# Reading a nanobody interface on a Siphonobacter DUF6924 protein

The surface this nanobody covers runs across a short stretch of β-strand, the neighbouring helices and a loop that mixes isoleucines with aspartates. It offers acidic side chains, hydrophobic patches and backbone groups available for hydrogen bonding. The target is a DUF6924 domain-containing protein from an unclassified Siphonobacter, and the sequence may represent just one domain. All structures and outcomes here come from computer modelling and are plausible but unconfirmed by experiment.

Target: MATIPETEFPLILRTDFSNNDLVNMLYEEALKGNQEDEYTPYVEVLNDQSFEGFTPQDLLKLIPKDYAHNFMFILDSLTIQHPEHPFICLSLSEFTFGETLRFIPKELYILESNLFTANMLFEEFIDKTDIDGIFRATGWYS

Starting nanobody: QVQLQESGGGLVQAGGSLRLSCAASGNIFGFLWMGWYRQAPGKEREFVAAIKSDDSTNYADSVKGRFTISRDNAKNTVYLQMNSLKPEDTAVYYCASESITYWGQGTQVTVSS

Structure prediction before any mutation:
């Protein structure tokens, strides 16, 4: 039976196991962080095949009561298939529980750092998503 | 489970109008982003229009001034009003939600010359 573990840091949870080499490359890109600011995101990768094919709604049913994190990241089939490989950010916050957004791997640190510290709310990232529905941090420091 | 159901597609002559609907179900929270994409044969799926929770809207340049996106929150439905249709608007139109996490099955729009 698949269970979501209690972890010190937020998860990157994998749901498509068809291409390990690509997925490992995407993890490296997503976990690179911001080298200029010397920031590395604090996340834990979960590569458990029992989550094969799970949707965000399936995962919400498995969230433990009093879970410590207010978000998680998901690598799914669209992440593998799309040319820009967008991950999912799944909100676990009270007012946006179950809402998702897509983001390109190199921007994971922006989401992690601002959501972890509550410096930004999930819906603020939705507002800053590009017009096609993918967050790329366009104009983030402008 | 979120489900998106498109309707309103069909065959129309150039210069005509169609209104597409996308009904969302299974969502216990409001949608923060909903939008339309389209895919013509042999082409990649492309962005058409989006509406956010504050009712702000965005359009692809190719449809600005001709298409209008709107939302009825009481019905959990997003609409795409398509005016001044051109043959190049022929495509399968897909509804998407939650920043392209969930997709409908698509509805065919065919614009004849």
């Amino acid at each position: 039976m698949a269970t979501i573990p209690e972890t010190e840091f937020p998860l990157i949870l994998r749901t498509d196991f068809s291409n390990n080499d690509l997925v490992n490359m995407l993890y490296e890109e997503a976990l690179k962080g911001n080298q200029e600011d010397e920031y590395t995101p604090y996340v834990e990768v979960l590569n458990d095949q029992s989550f094969e094919g799970f949707t965000p709604q399936d995962l919400l049913k498995l969230i433990p009561k009093d879970y410590a994190h207010n978000f998680m990241f998901i690598l799914d089939s669209l992440t593998i298939q799309h040319p820009e490989h967008p991950f999912i950010c799944l909100s676990l916050s009270e007012f946006t529980f179950g809402e998702t957004l897509r983001f390109i791997p190199k921007e994971l640190y922006i989401l992690e750092s601002n959501l972890f510290t509550a410096n930004m709310l999930f819906e603020e990232f939705i507002d800053k998503t590009d017009i096609d529905g993918i967050f790329r941090a366009t104009g983030w420091y402008s | 489970q979120v489900q998106l159901q498109e309707s309103g597609g069909g065959l129309v002559q150039a210069g005509g109008s169609l209104r597409l609907s996308c009904a969302a179900s299974g969502n216990i929270f409001g949608f923060l982003w909903m939008g339309w994409y389209r895919q013509a044969p042999g082409k990649e799926r492309e962005f058409v229009a989006a509406i956010k929770s504050d009712d702000s809207t965005n359009y692809a340049d190719s449809v600005k001034g001709r298409f209008t996106i709107s939302r009825d929150n009481a019905k959990n439905t997003v609409y795409l009003q398509m005016n001044s249709l051109k043959p190049e608007d022929t495509a399968v139109y897909y509804c998407a939600s939650e920043s392209i996490t969930y997709w409908g099955q698509g509805t065919q729009v065919t614009v004849s010359s």

Numbering is sequential along each chain and follows no antibody scheme. Every replacement is in the binder, and each mutant is compared with the template, the best design up to that point.

## A50F

A50F, in CDR2, is predicted to bind worse. The alanine only grazes target I131, and with phenylalanine the model cannot place the binder reliably. There may be too little room for a ring here.

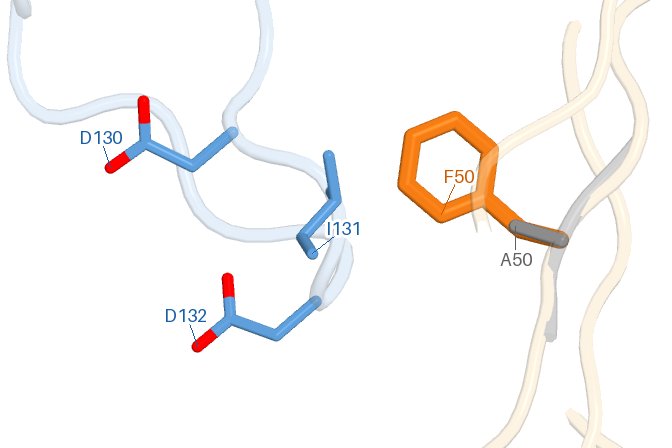
A50F laid onto the template's pose near target D130, I131 and D132, with the old side chain gray, the new one orange and target residues blue. Dashes in these pictures mark polar contacts in a single prediction; a bond that most other predictions lack is treated as absent in the text.

## G30R+I100T

Predicted affinity decreases with G30R+I100T. In the template, G30 in CDR1 brushes target E99, while I100 in CDR3 packs against target L78, R102 and I134. The mutant has no dependable pose. Threonine is smaller and more polar than isoleucine and may suit that patch poorly, but either replacement could be responsible.

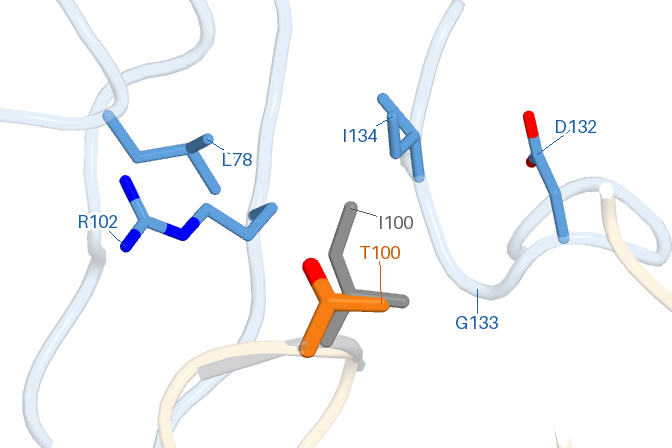
I100T beside target L78, R102 and I134.

## N58Y

N58Y is expected to help, and it becomes the template. Both side chains at this CDR2 position lie against target I131, but an aromatic ring probably covers an isoleucine better than a small amide does. New hydrogen bonds also join binder W33 to the backbone of target I131, and the backbone of binder Q1 to target Q57.

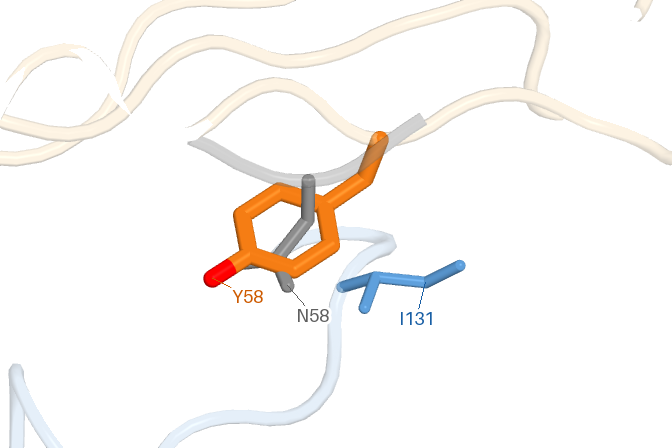
N58Y beside target I131.

## S99Q+Y102L

The CDR3 pair S99Q+Y102L is predicted to be strongly deleterious. Binder S99 rests on target L101 and G133, and binder Y102 on target Q57. With a longer polar side chain at one position and no ring at the other, the pose becomes uncertain. The two effects cannot be separated.

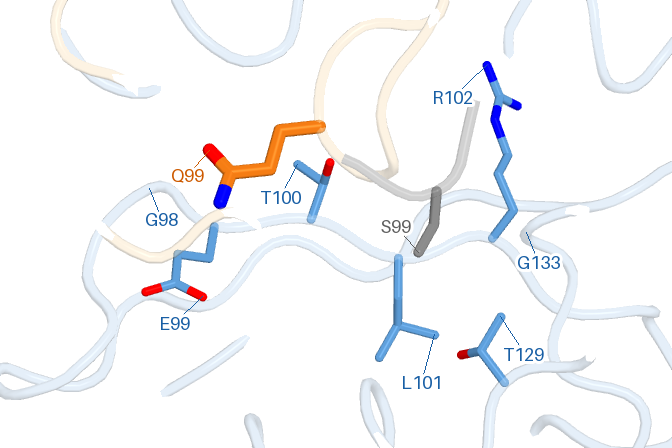
S99Q laid onto the template's pose near target L101, R102 and G133.

## L32R

With L32R, predicted affinity increases, and this mutant is the new template. The CDR1 leucine packs against target I126. Arginine keeps that contact and also reaches target E99, forming a salt bridge. Its hydrocarbon stem and charged tip seem well matched to a hydrophobic residue lying near an acid. Binder S99 also gains contact with target R102.

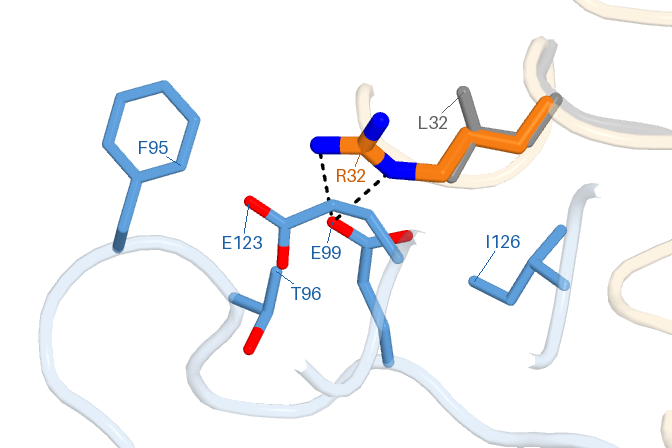
L32R with target E99, E123 and I126.

## F29L+S99F

F29L+S99F is expected to hurt. In CDR1, position 29 shifts from target E99 to G98. In CDR3, the new phenylalanine keeps target L101, leaves R102 and reaches I126, T129 and G133, while binder E44 meets target P83. However, binder K52 loses its hydrogen bonds to the backbone of target D127 and T129, and binder E98 loses one to the backbone of target T100. The wider packing may not repay those losses.

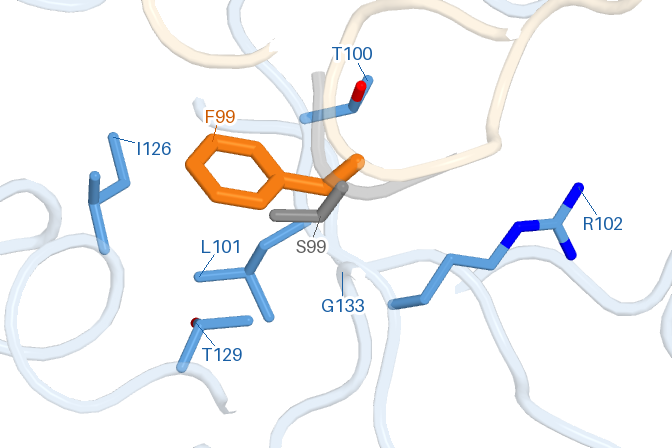
S99F among target L101, I126, T129 and G133.

## W33K

W33K is predicted to destabilize the complex severely. This CDR1 tryptophan lies against target D132 and G133 and hydrogen-bonds to the backbone of target I131. Lysine yields no convincing pose. Although an aspartate is nearby, a flexible positive side chain apparently cannot stand in for the broad, rigid ring.

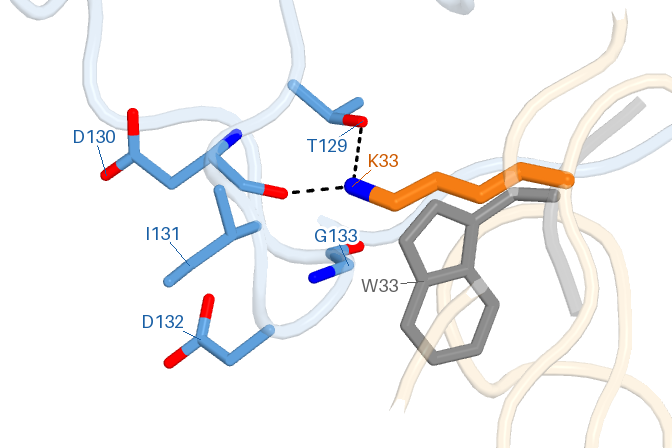
W33K near target I131, D132 and G133.

## K52R

K52R, in CDR2, is predicted to be neutral, so the template stays. Lysine hydrogen-bonds to the backbone of target D127 and T129, whereas arginine bonds to the backbone of I126 and T129 and to the T129 side chain. Binder S99 trades packing on target R102 for hydrogen bonds to the R102 and G133 backbone, and binder F29 leaves target E99. Gains and losses appear to cancel.

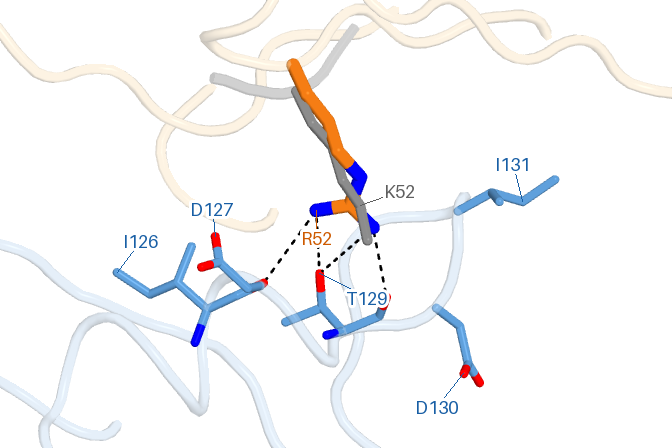
K52R beside target I126, D127 and T129.

## E98G+S99F

Predicted affinity is essentially unchanged by E98G+S99F, and the pair is not kept. Glycine gives up the side-chain hydrogen bonds from binder E98 to target T100 but retains the backbone one. F99 again spreads over target L101, I126, T129 and G133, and binder K52 again loses its backbone partners. In the starting design, binder E98 lies close to target E99, so removing its negative charge may offset these costs.

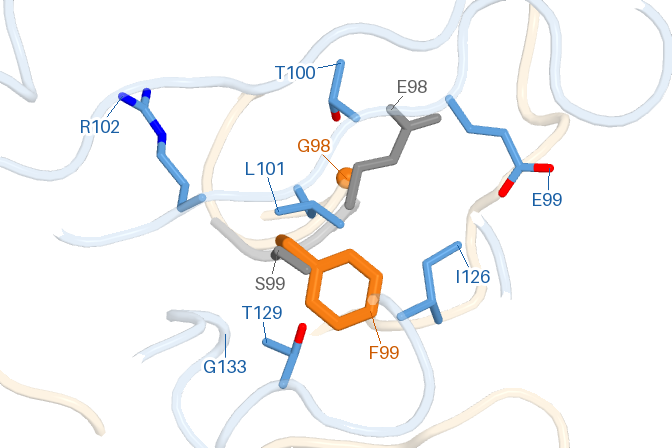
E98G and S99F near target E99, T100, L101 and I126.

## F29L

F29L alone makes no appreciable difference to predicted binding and is set aside. Leucine packs against target E99 as phenylalanine does, so the ring seems dispensable. This points to S99F, or its combination with F29L, as the source of that pair's earlier decline.

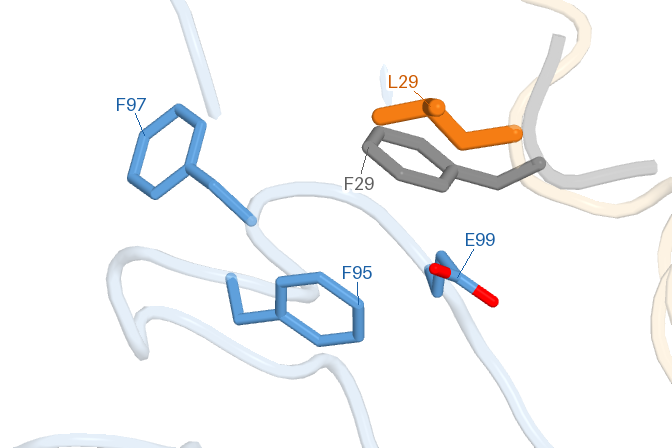
F29L near target F95, F97 and E99.

## T101S

T101S, in CDR3, is predicted to bind far worse. Serine lacks only a methyl group and still touches and hydrogen-bonds to target T100. Elsewhere, binder K52 loses target D127, binder S99 loses target R102 and binder E44 gains target P83. These shifts do not readily explain so large a drop, though threonine's branch may help hold CDR3 in shape.

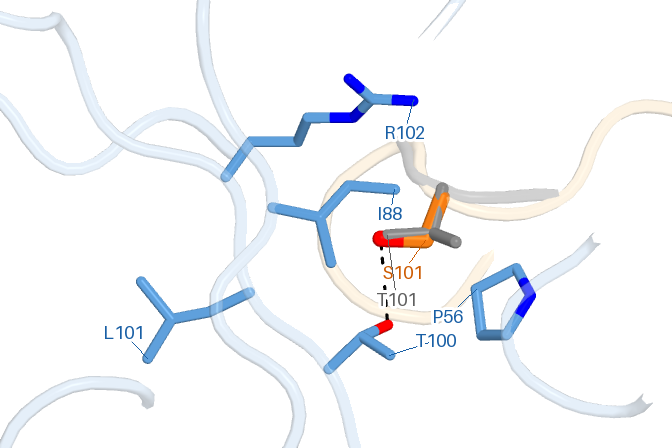
T101S with target P56, T100 and L101.

## F29N+S99M

Predicted affinity decreases sharply for F29N+S99M. Asparagine gives up the packing on target E99 and finds no lasting partner. Methionine reaches target L101, I126, T129 and G133, as F99 does, and binder K52 once more loses its hydrogen bonds to target D127 and T129. Bulk at binder position 99 seems to disturb that lysine, although N29 may share the blame.

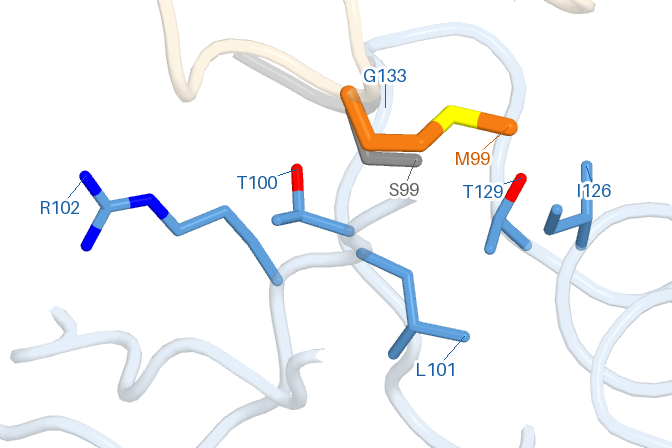
S99M among target L101, I126, T129 and G133.

## R32D

R32D is expected to hurt badly. Arginine supplies the salt bridge to target E99 and packing on I126, and with aspartate the model finds no reliable placement. A short, negative side chain would probably cover I126 poorly and be repelled by target E99 and E123.

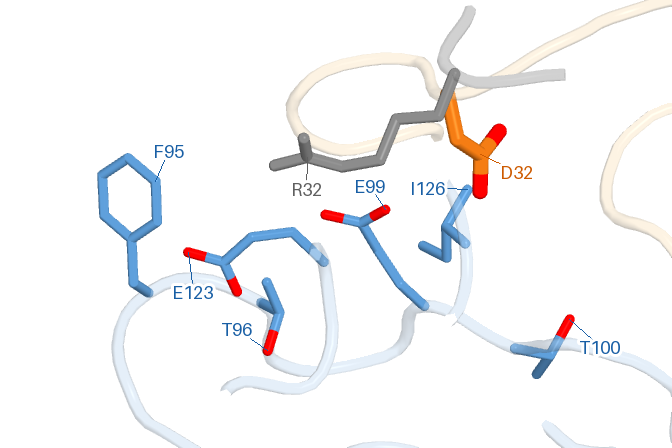
R32D laid onto the template's pose near target E99, E123 and I126.

## W33F+I100G

W33F+I100G is predicted to be highly deleterious, and its pose is uncertain. Phenylalanine lacks the ring NH that lets tryptophan bond to the backbone of target I131. Glycine leaves no side chain to pack against target L78, R102 and I134. Either loss could account for the result.

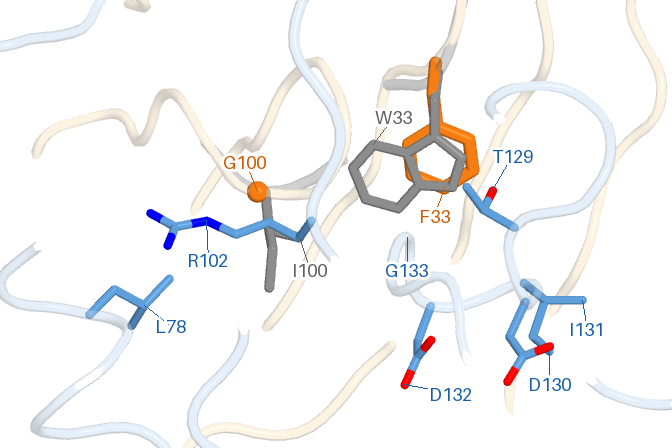
W33F and I100G laid onto the template's pose near target L78, R102, I131 and D132.

## Y102S

The Y102S mutant is predicted to bind much worse. Tyrosine lies against target Q57, and with serine no trustworthy pose emerges. The ring may supply needed surface or support the base of CDR3. That would also fit the result for the pair containing Y102L.

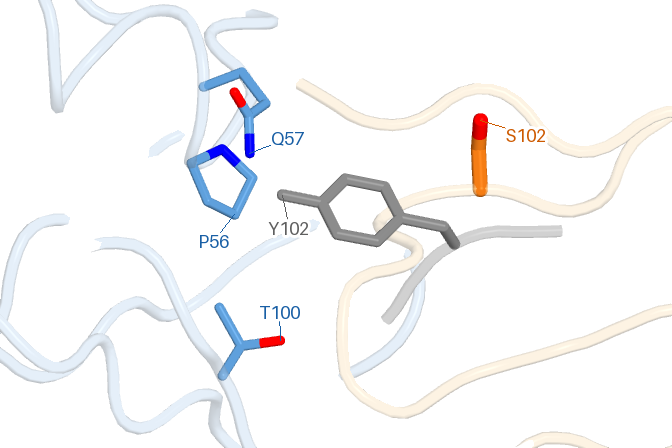
Y102S laid onto the template's pose near target P56, Q57 and T100.

## R32K

R32K is predicted to destabilize the complex. Lysine preserves the salt bridge to target E99 and the contact with I126, but it no longer packs against E99, and binder K52 loses its hydrogen bond to target D127. Charge thus seems only part of arginine's value, and its broad, flat tip may matter too.

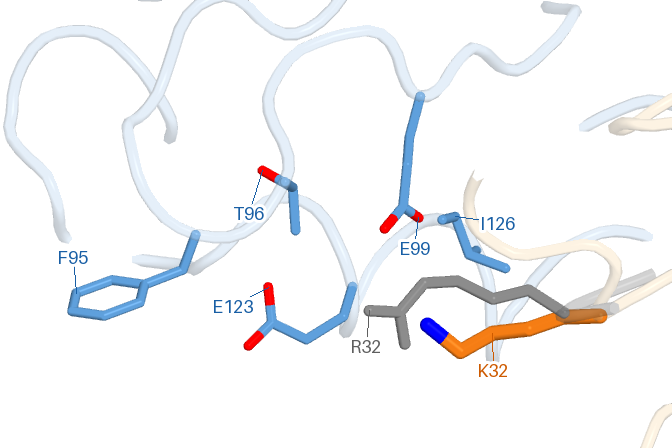
R32K with target E99, E123 and I126.

## K52R+E98G

K52R+E98G is predicted to be beneficial, and both replacements enter the template. R52 hydrogen-bonds to the backbone of target I126 and T129 and to the T129 side chain. G98 keeps only its backbone bond to target T100, and binder S99 loses contact with target R102. Because K52R alone is neutral, E98G probably contributes, by itself or together with the arginine, perhaps by relieving repulsion from target E99.

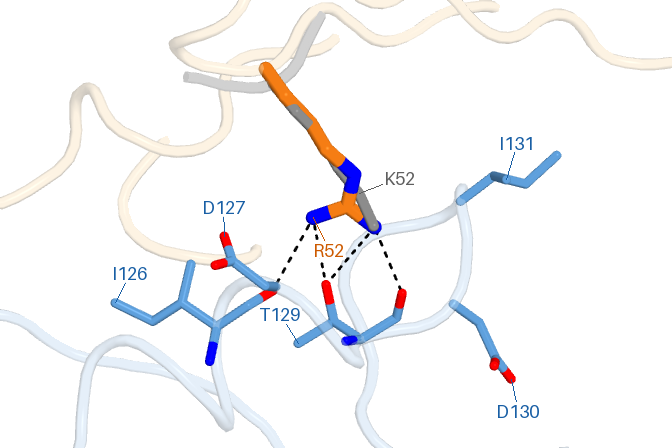
K52R near target I126, D127 and T129.

## I28N+S99F

I28N+S99F is predicted to stabilize the complex and is carried forward. Position 28, in CDR1, has no persistent target contact before or after. Where binder S99 touches only target L101, F99 adds I126, T129 and G133, and binder W103 now meets target L78. Binder R52 loses its bond to the T129 side chain but, unlike K52 in the earlier F99 mutants, keeps its hold on the target backbone. Arginine may therefore accommodate the ring better, though an indirect effect of I28N cannot be excluded.

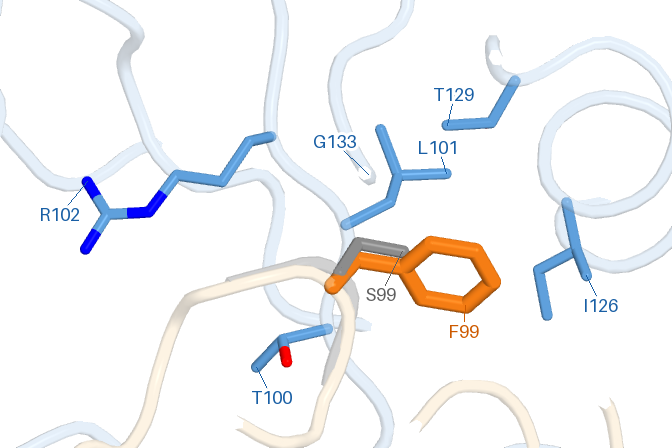
S99F with target L101, I126, T129 and G133.

## The resulting design

The best design overall carries I28N+L32R+K52R+N58Y+E98G+S99F. It is predicted to bind far better than the starting nanobody, with a confidently modelled interface.

Final nanobody: QVQLQESGGGLVQAGGSLRLSCAASGNNFGFRWMGWYRQAPGKEREFVAAIRSDDSTYYADSVKGRFTISRDNAKNTVYLQMNSLKPEDTAVYYCASGFITYWGQGTQVTVSS

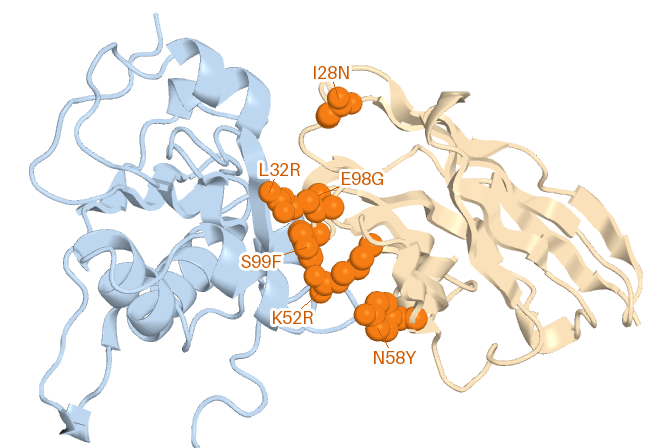
The whole final complex, with the target pale blue, the binder pale orange and side chains that differ from the start as orange spheres.

## What this target wants from a binder

Along the target strand, the predictions favor a CDR3 that makes backbone hydrogen bonds from G98 to target T100 and from I100 to target R102. They also favor threonine at binder position 101, against target P56 and T100, and tyrosine at 102, although Y102 is not a direct contact in the final model. Hydrophobic I100, on target L78 and I134, appears worth keeping, but it is only ever replaced alongside another residue.

Near target E99, the predictions favor arginine at binder position 32, which offers both a salt bridge and packing on target I126. Glycine at 98 is favored over glutamate when paired with R52, and position 29 tolerates phenylalanine or leucine.

Around target I131 to G133, the preferred binder side chains are aromatic: W33 and Y58, supported by framework Y37 and F47. Phenylalanine at 99 extends this packing, but it appears in an improved design only alongside N28, G98 and R52, the last of which holds the backbone of target I126 and T129.

The predictions argue against an acid at binder position 32, a ring at 50, lysine at 33, serine at 101 or 102, and bulk at 99 while lysine remains at 52.